A methionine on an exposed strand sits in the middle of this site on the curli assembly protein CsgC from Hymenobacter, with a histidine and proline-containing loops nearby. The binder is a 122-residue nanobody. All structures and binding effects here are computed predictions, and none is measured in a lab.

Target: MKRVPLVLAALLAQPGGAFVQVPVPPCQARLELTQHDQLLTVAGHCRSTAPAPAHYRYQLLVTRQSRAGRSQNSQGGEFMLLPNQDLVLSQVRVSALAHDEYQAKLLIFDLQGQIVARDSAGQGTAMH

Starting nanobody: QVQLVESGGGLVQAGGSLRLSCAASGRTSGIYSVGWFRQAPGKERDIVAAIAIYEPITYYADSVKGRFTISRDNAKNTVYLQMNSLKPEDTAVYYCNANAVSEDTGNAYLSWGQGTQVTVSS

In silico complex, binder last:
């Protein structure tokens, strides 16, 4: 399975030698993909990296491309994380047939609607 | 879903104690943490203390450490906030917040109580 985490450097180099300071995320989003038989389970996790509890919203999106067509599953909700807590927010189950392709995205929002963490993963990479 | 009822608020002299209760009913098996929040007039709602149900995690705001204790009684589906050495700045409406996963949808959600008033007089 492929995983495309949100990777942001704390400092980004700019033309002209200046660095741009980016915010440190208050939490880390993680997709967990597990396959049993012909069923793929996509679970969204969020782990706190903040020193205090905070409330968030999340959205878990799974797109499946098959010979029959394209489908999209979406789940979401609100949650609170305590310091050092790691939660499973929800999961989506889809058929995992040969030649199907999947894209999964987990987005974590603050209460102002800004994305503060994300993770992406795909399945269906061609065999070598 | 989960319903929360706070109780135990009231008027107390500075230096006194109160014990707040947050009783959960409905589908309580999905609750994974409970927090106490407070809101004074003209202020934002702030975290006071929180406890995880399945992990040994507690949290206390700096302003209440050493004075307040959060605890749970899983048999009664109740979380308590023992408040000792109360100060006038502890005056607020105290809210209980449960963080749960729905058994029907598998999604995380929040449930809030209606709040209980705590007033600490000098």
């Amino acid at each position: 399975m492929k995983r495309v985490p949100l990777v942001l450097a704390a400092l980004l180099a700019q033309p002209g030698g200046a660095f741009v300071q980016v915010p440190v995320p208050p939490c880390q989003a993680r997709l967990e993909l597990t396959q049993h038989d012909q069923l793929l389970t996509v679970a969204g996790h969020c782990r706190s990296t903040a020193p205090a509890p905070a409330h968030y919203r999340y959205q878990l999106l799974v797109t499946r491309q098959s010979r029959a067509g394209r489908s999209q599953n979406s789940q979401g909700g609100e949650f609170m994380l305590l310091p050092n807590q790691d939660l499973v927010l929800s999961q989506v189950r889809v058929s995992a047939l040969a030649h199907d392709e999947y894209q999964a995205k987990l987005l974590i929002f603050d209460l102002q609607g800004q994305i503060v963490a994300r993770d992406s993963a795909g399945q269906g990479t061609a065999m070598h | 879903q989960v319903q929360l009822v706070e109780s135990g608020g009231g008027l107390v002299q500075a230096g006194g104690s109160l014990r707040l209760s947050c009783a959960a009913s409905g589908r309580t098996s999905g609750i994974y943490s409970v927090g106490w929040f407070r809101q004074a007039p003209g202020k934002e709602r702030d975290i006071v203390a929180a406890i995880a149900i399945y992990e040994p995690i507690t949290y206390y705001a700096d302003s209440v450490k050493g004075r307040f204790t959060i605890s749970r009684d899983n048999a009664k589906n109740t979380v308590y906030l023992q408040m000792n050495s109360l100060k006038p700045e502890d005056t607020a409406v105290y809210y209980c917040n449960a963080n749960a996963v729905s058994e029907d949808t598998g999604n995380a959600y929040l449930s809030w109580g209606q709040g209980t008033q705590v007033t600490v007089s000098s």

Numbering runs sequentially along each chain, without an antibody scheme. Each variant is compared with the parent sequence, meaning the best design up to that point.

Our calculations indicate that E55H disfavors complex formation. In CDR2, E55 hydrogen bonds to target Q85, whereas histidine finds no lasting partner, and binder N107 also slips off target Q75. The ring probably cannot reproduce the reach and geometry of the glutamate.

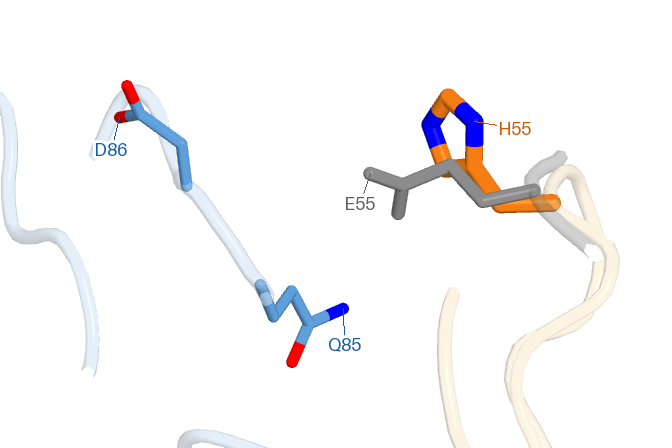
E55H beside target Q85 and D86, with the old side chain in gray, the new one in orange and target residues in blue. These views use one predicted model apiece and draw its polar contacts as dashes; the description keeps to bonds found in a majority of the models.

If Y32V+Y59L is made, the nanobody is predicted to bind worse. In CDR1, valine still rests against target L87. In CDR2, Y59 covers target A52, P53 and P83, but leucine reaches only the prolines, and the bond from binder E55 to target Q85 disappears. A flat ring may suit these loops better, though either substitution could be responsible.

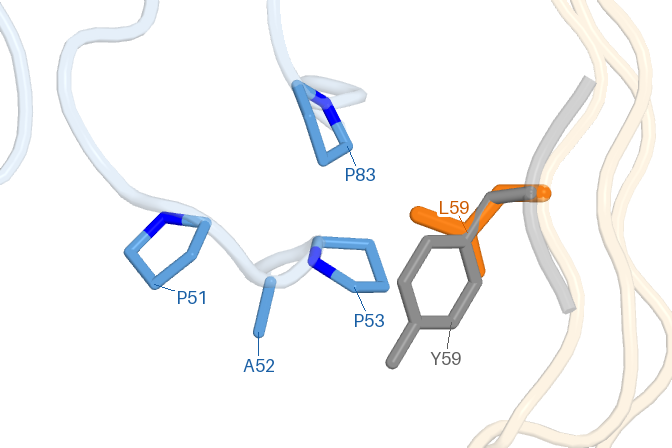
Y59L with target P51, A52, P53 and P83.

Following Y32F, the nanobody is expected to bind about as tightly as the parent sequence, which stays unchanged. Phenylalanine lies against target L87 just as tyrosine does, so the hydroxyl seems to contribute little.

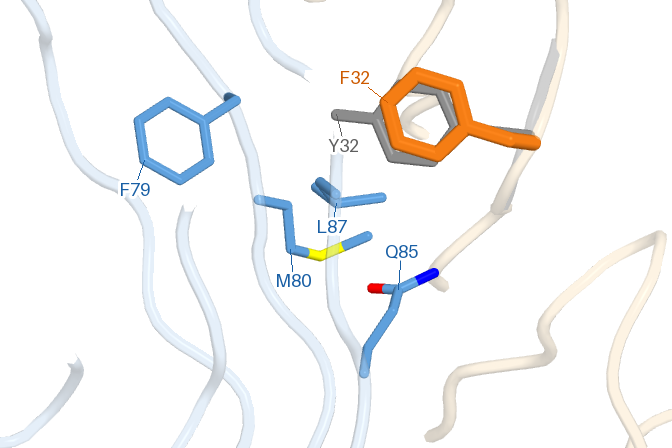
Y32F with target F79, M80, Q85 and L87.

For A52M+I57L, the predicted binding outlook is strongly negative. In CDR2, binder A52 grazes target L82 and Q85, while I57 sits firmly against both. The variant cannot be placed reliably on the target, so its contacts are unknown. Methionine may be too long for the space, but the altered branching at 57 could also matter.

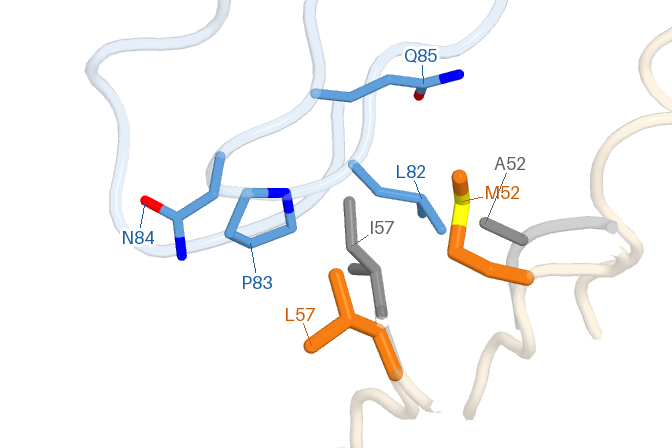
Binder substitutions A52M and I57L near target L82, P83, N84 and Q85.

Our model suggests that Y59L+L110K greatly hinders recognition of the target. In the parent sequence, Y59 covers the proline loops and CDR3 residue L110 nestles against target H55, E78 and F79. No dependable binding arrangement emerges for the variant. Partly burying a lysine could be costly even near a glutamate, although its effect is not isolated here.

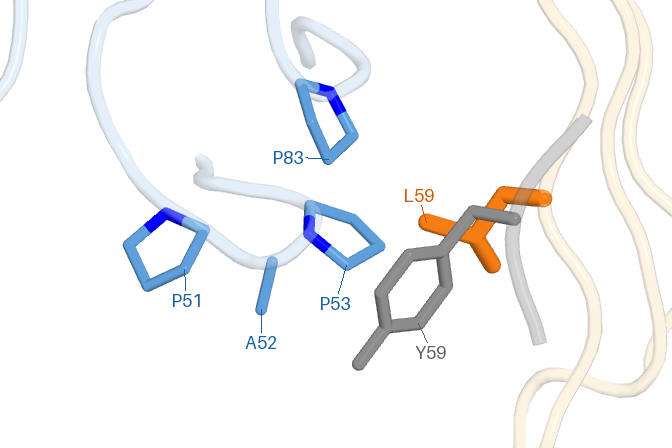
Y59L beside target P51, A52, P53 and P83.

Relative to the parent sequence, A52V+G106H seems to disfavor complex formation in the model. Valine makes fuller contact with target L82, while histidine in CDR3, like the glycine, only skims the area around target L89 and S90. Meanwhile binder E55 and I57 lose target Q85, and binder N107 loses target Q75. The added bulk may be displacing its neighbors.

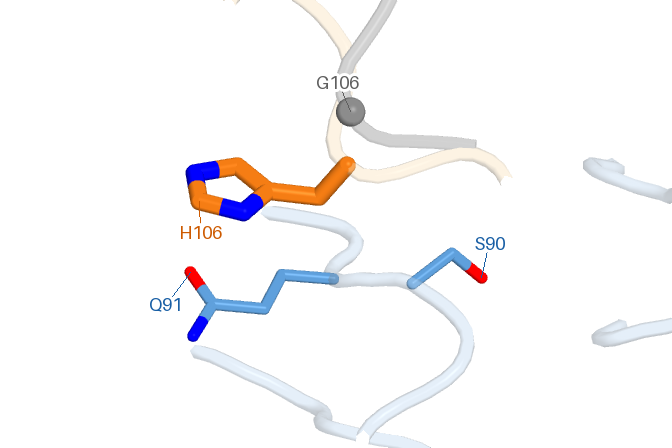
G106H near target S90 and Q91.

The calculations indicate that I57E works against complex formation. Isoleucine leans on target L82 and Q85, but glutamate holds no stable contact. Binder A50 also leaves target L82, and E55 loses its hydrogen bond. New contacts from binder Y32 to target Q85 and the M80 backbone do not compensate, which suggests that this patch prefers a nonpolar partner.

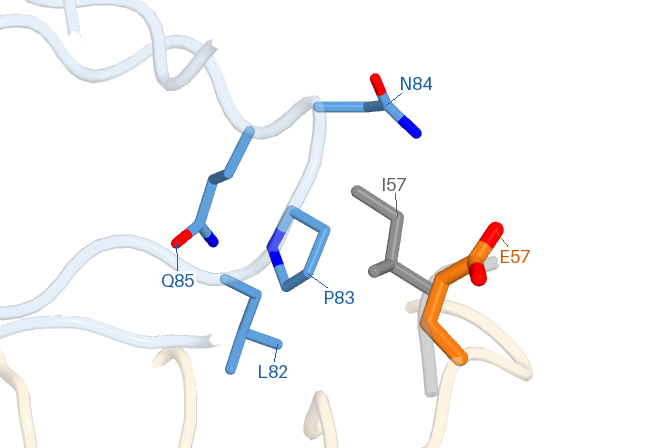
I57E with target L82, P83, N84 and Q85.

With Y32D, the nanobody is predicted to bind better, and this variant becomes the parent sequence. Aspartate touches target L87 as tyrosine does, so the contacts do not explain the gain. An aromatic ring is apparently unnecessary at this position.

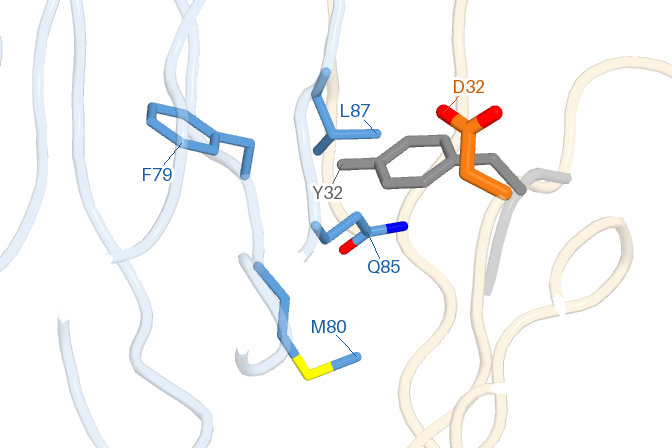
Y32D with target F79, M80, Q85 and L87.

After A52M+N99V, binding is expected to be far weaker. In the parent sequence, CDR3 residue N99 lies against target F79 and M80 and hydrogen bonds to the M80 backbone, while binder A52 just brushes target L82. The variant yields no trustworthy complex. A valine side chain cannot make that hydrogen bond, but A52M also appears in an earlier large loss, so the blame remains open.

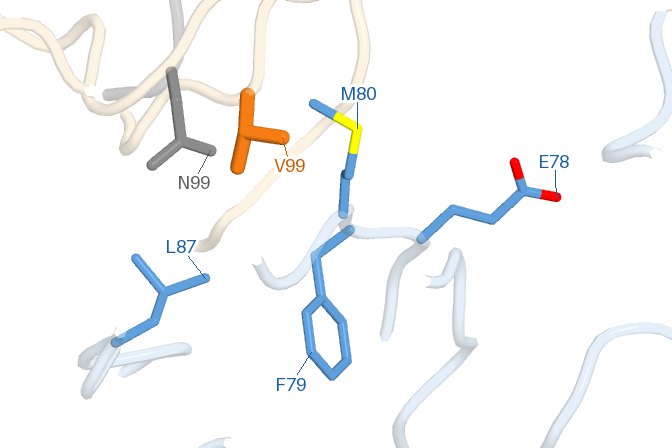
N99V with target E78, F79, M80 and L87.

The computed binding outlook for Y109H is negative. This CDR3 residue pairs its backbone with that of target E78, and histidine preserves the pairing. The contacts therefore offer no explanation, though the result warns against assuming that a residue bonding through its backbone can carry any side chain.

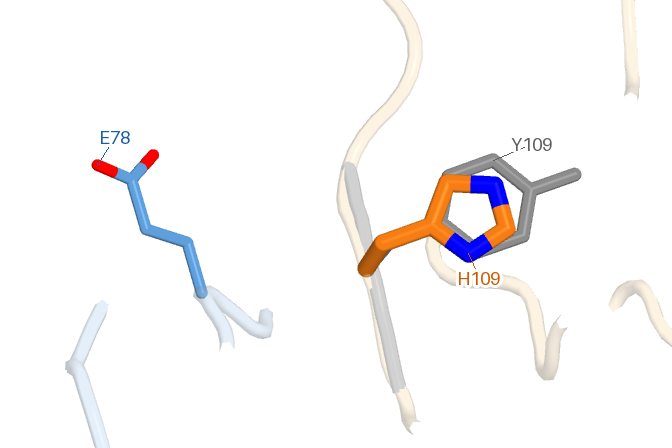
Y109H beside target E78.

Our model suggests that D32R+N107D enhances recognition, and both substitutions are carried forward. Arginine keeps the contact with target L87 and adds hydrogen bonds to the backbone of target V88 and L89, a natural role for a long hydrogen bond donor. In CDR3, N107 bonds to target Y58 and touches Q75, whereas D107 bonds to the backbone of target G76.

Next door, binder A108 exchanges its bond to target Y58 for backbone pairing with G76 and contact with G77. Binder S33 and L110 ease away from target L82 and M80, respectively. Fuller engagement of the target backbone may explain the gain, but neither substitution can take the credit alone.

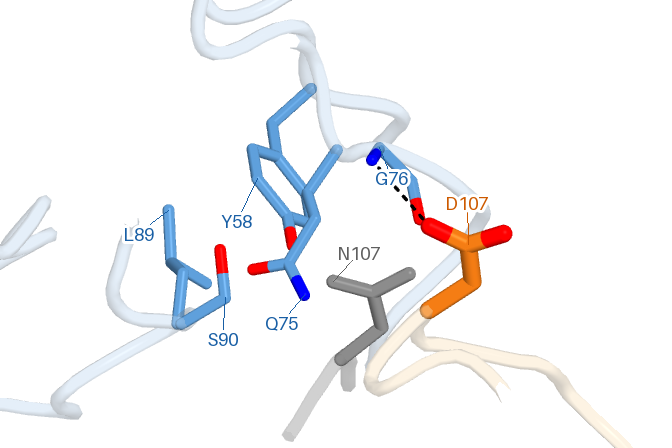
N107D with target Y58, Q75, G76, L89 and S90.

Against this parent sequence, S33T is predicted to disfavor complex formation strongly. Serine in CDR1 hardly reaches target M80 and L82, while threonine presses on both and hydrogen bonds to target Q85. Binder A108 also gains contact with target Y58. However, binder N99 loses both its packing and its hydrogen bond at target M80, and binder T105 loses its bond to target Q75. The extra methyl group seems to buy local contacts at the expense of more valuable ones.

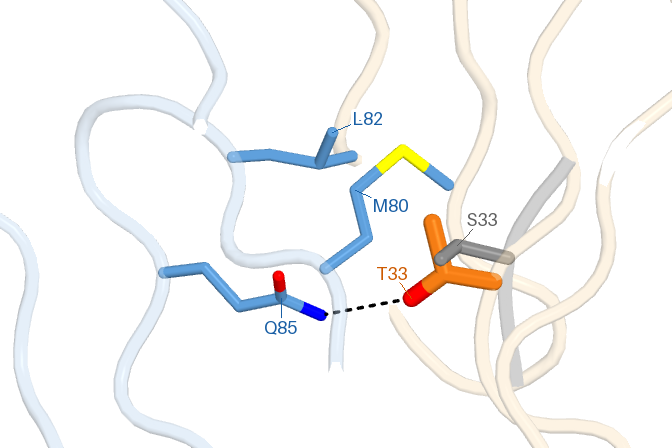
S33T with target M80, L82 and Q85.

Our calculations indicate that S33Y+Y59S sharply disfavors complex formation. It puts a large ring where serine only brushes target M80 and L82, and removes the ring that covers the target prolines. The modelled complex is too uncertain to read contacts from. Crowding at 33 and lost packing at 59 are both plausible causes.

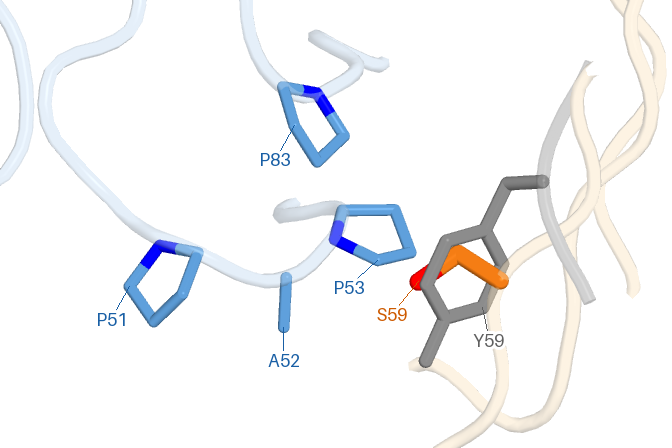
Y59S with target P51, A52, P53 and P83.

If G35N+Y59N is made, the nanobody is expected to bind much worse. Position 35 in CDR1 stays at the fringe of target M80 and now grazes L82, while N59 keeps target P53 and P83 but loses A52. Although binder L110 regains target M80, binder F37, N97 and W112 all part from target H55. A side chain replacing the glycine might wedge this face away, but the pair does not prove it.

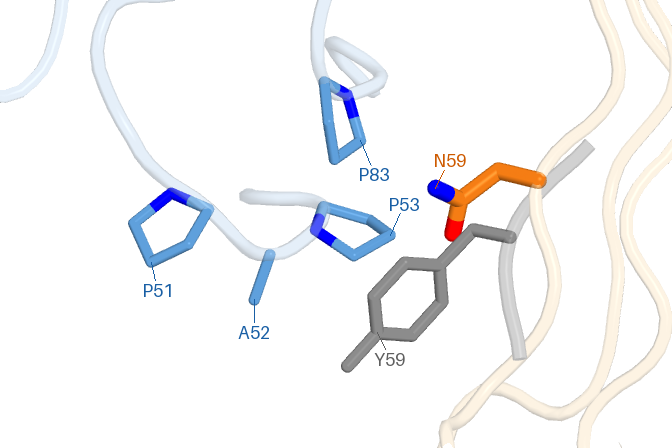
Y59N with target P51, A52, P53 and P83.

Following A108H, the nanobody is predicted to bind more tightly, and the substitution is kept. Alanine in CDR3 pairs with the backbone of target G76 and E78 and touches G77. Histidine retains the E78 pairing, bonds through its own backbone to target Y58, settles against target F79, L87 and L89, and hydrogen bonds to the V88 backbone. Its ring probably suits this spot because it can cover nonpolar side chains while satisfying a polar backbone group.

Binder D107 also gains contact with target Q75 and a bond to S90. In exchange, binder R32 gives up target L87 and V88, and binder T105 loses its bond to target Q75.

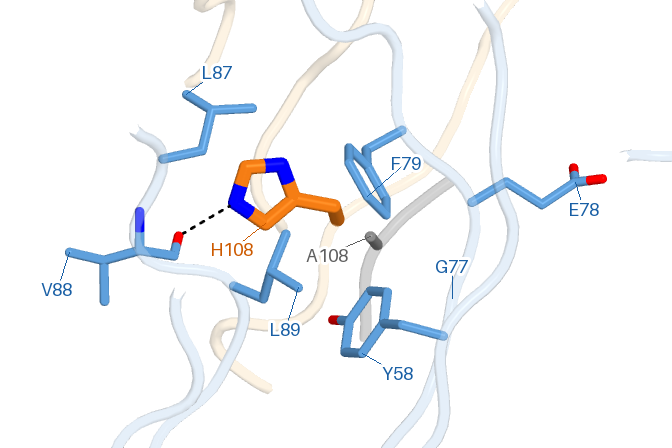
A108H with target Y58, G77, E78, F79, L87, V88 and L89.

The best design overall is Y32R+N107D+A108H relative to the start, and its predicted binding is far better, with a confidently modelled interface.

Final nanobody: QVQLVESGGGLVQAGGSLRLSCAASGRTSGIRSVGWFRQAPGKERDIVAAIAIYEPITYYADSVKGRFTISRDNAKNTVYLQMNSLKPEDTAVYYCNANAVSEDTGDHYLSWGQGTQVTVSS

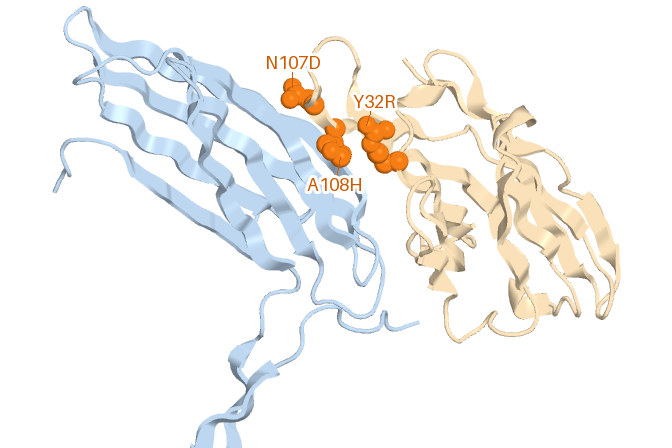
The whole final complex, with the target in pale blue, the binder in pale orange and side chains that differ from the start as orange spheres.

For this target, the predictions favor a CDR3 that runs along the strands, with binder positions 108 and 109 paired to the backbone of target E78. They prefer histidine at 108, against target F79, L87 and L89, and tyrosine over histidine at 109. Binder R32 and D107 are supported as a pair, and position 32 needs no ring.

Around target H55 and M80, the favored design keeps nonpolar F37, L110 and W112, with N97 and N99 supplying hydrogen bonds. The target loops are met by nonpolar or aromatic side chains: binder I47 and Y59 at target P53, and binder A50 and I57 at target L82.

The predictions argue against glutamate at binder position 57, histidine at 55 and even a small enlargement of S33. Enlarging binder G35 or A52, or replacing Y59, N99 or L110, also looks risky, although that evidence comes only from paired substitutions.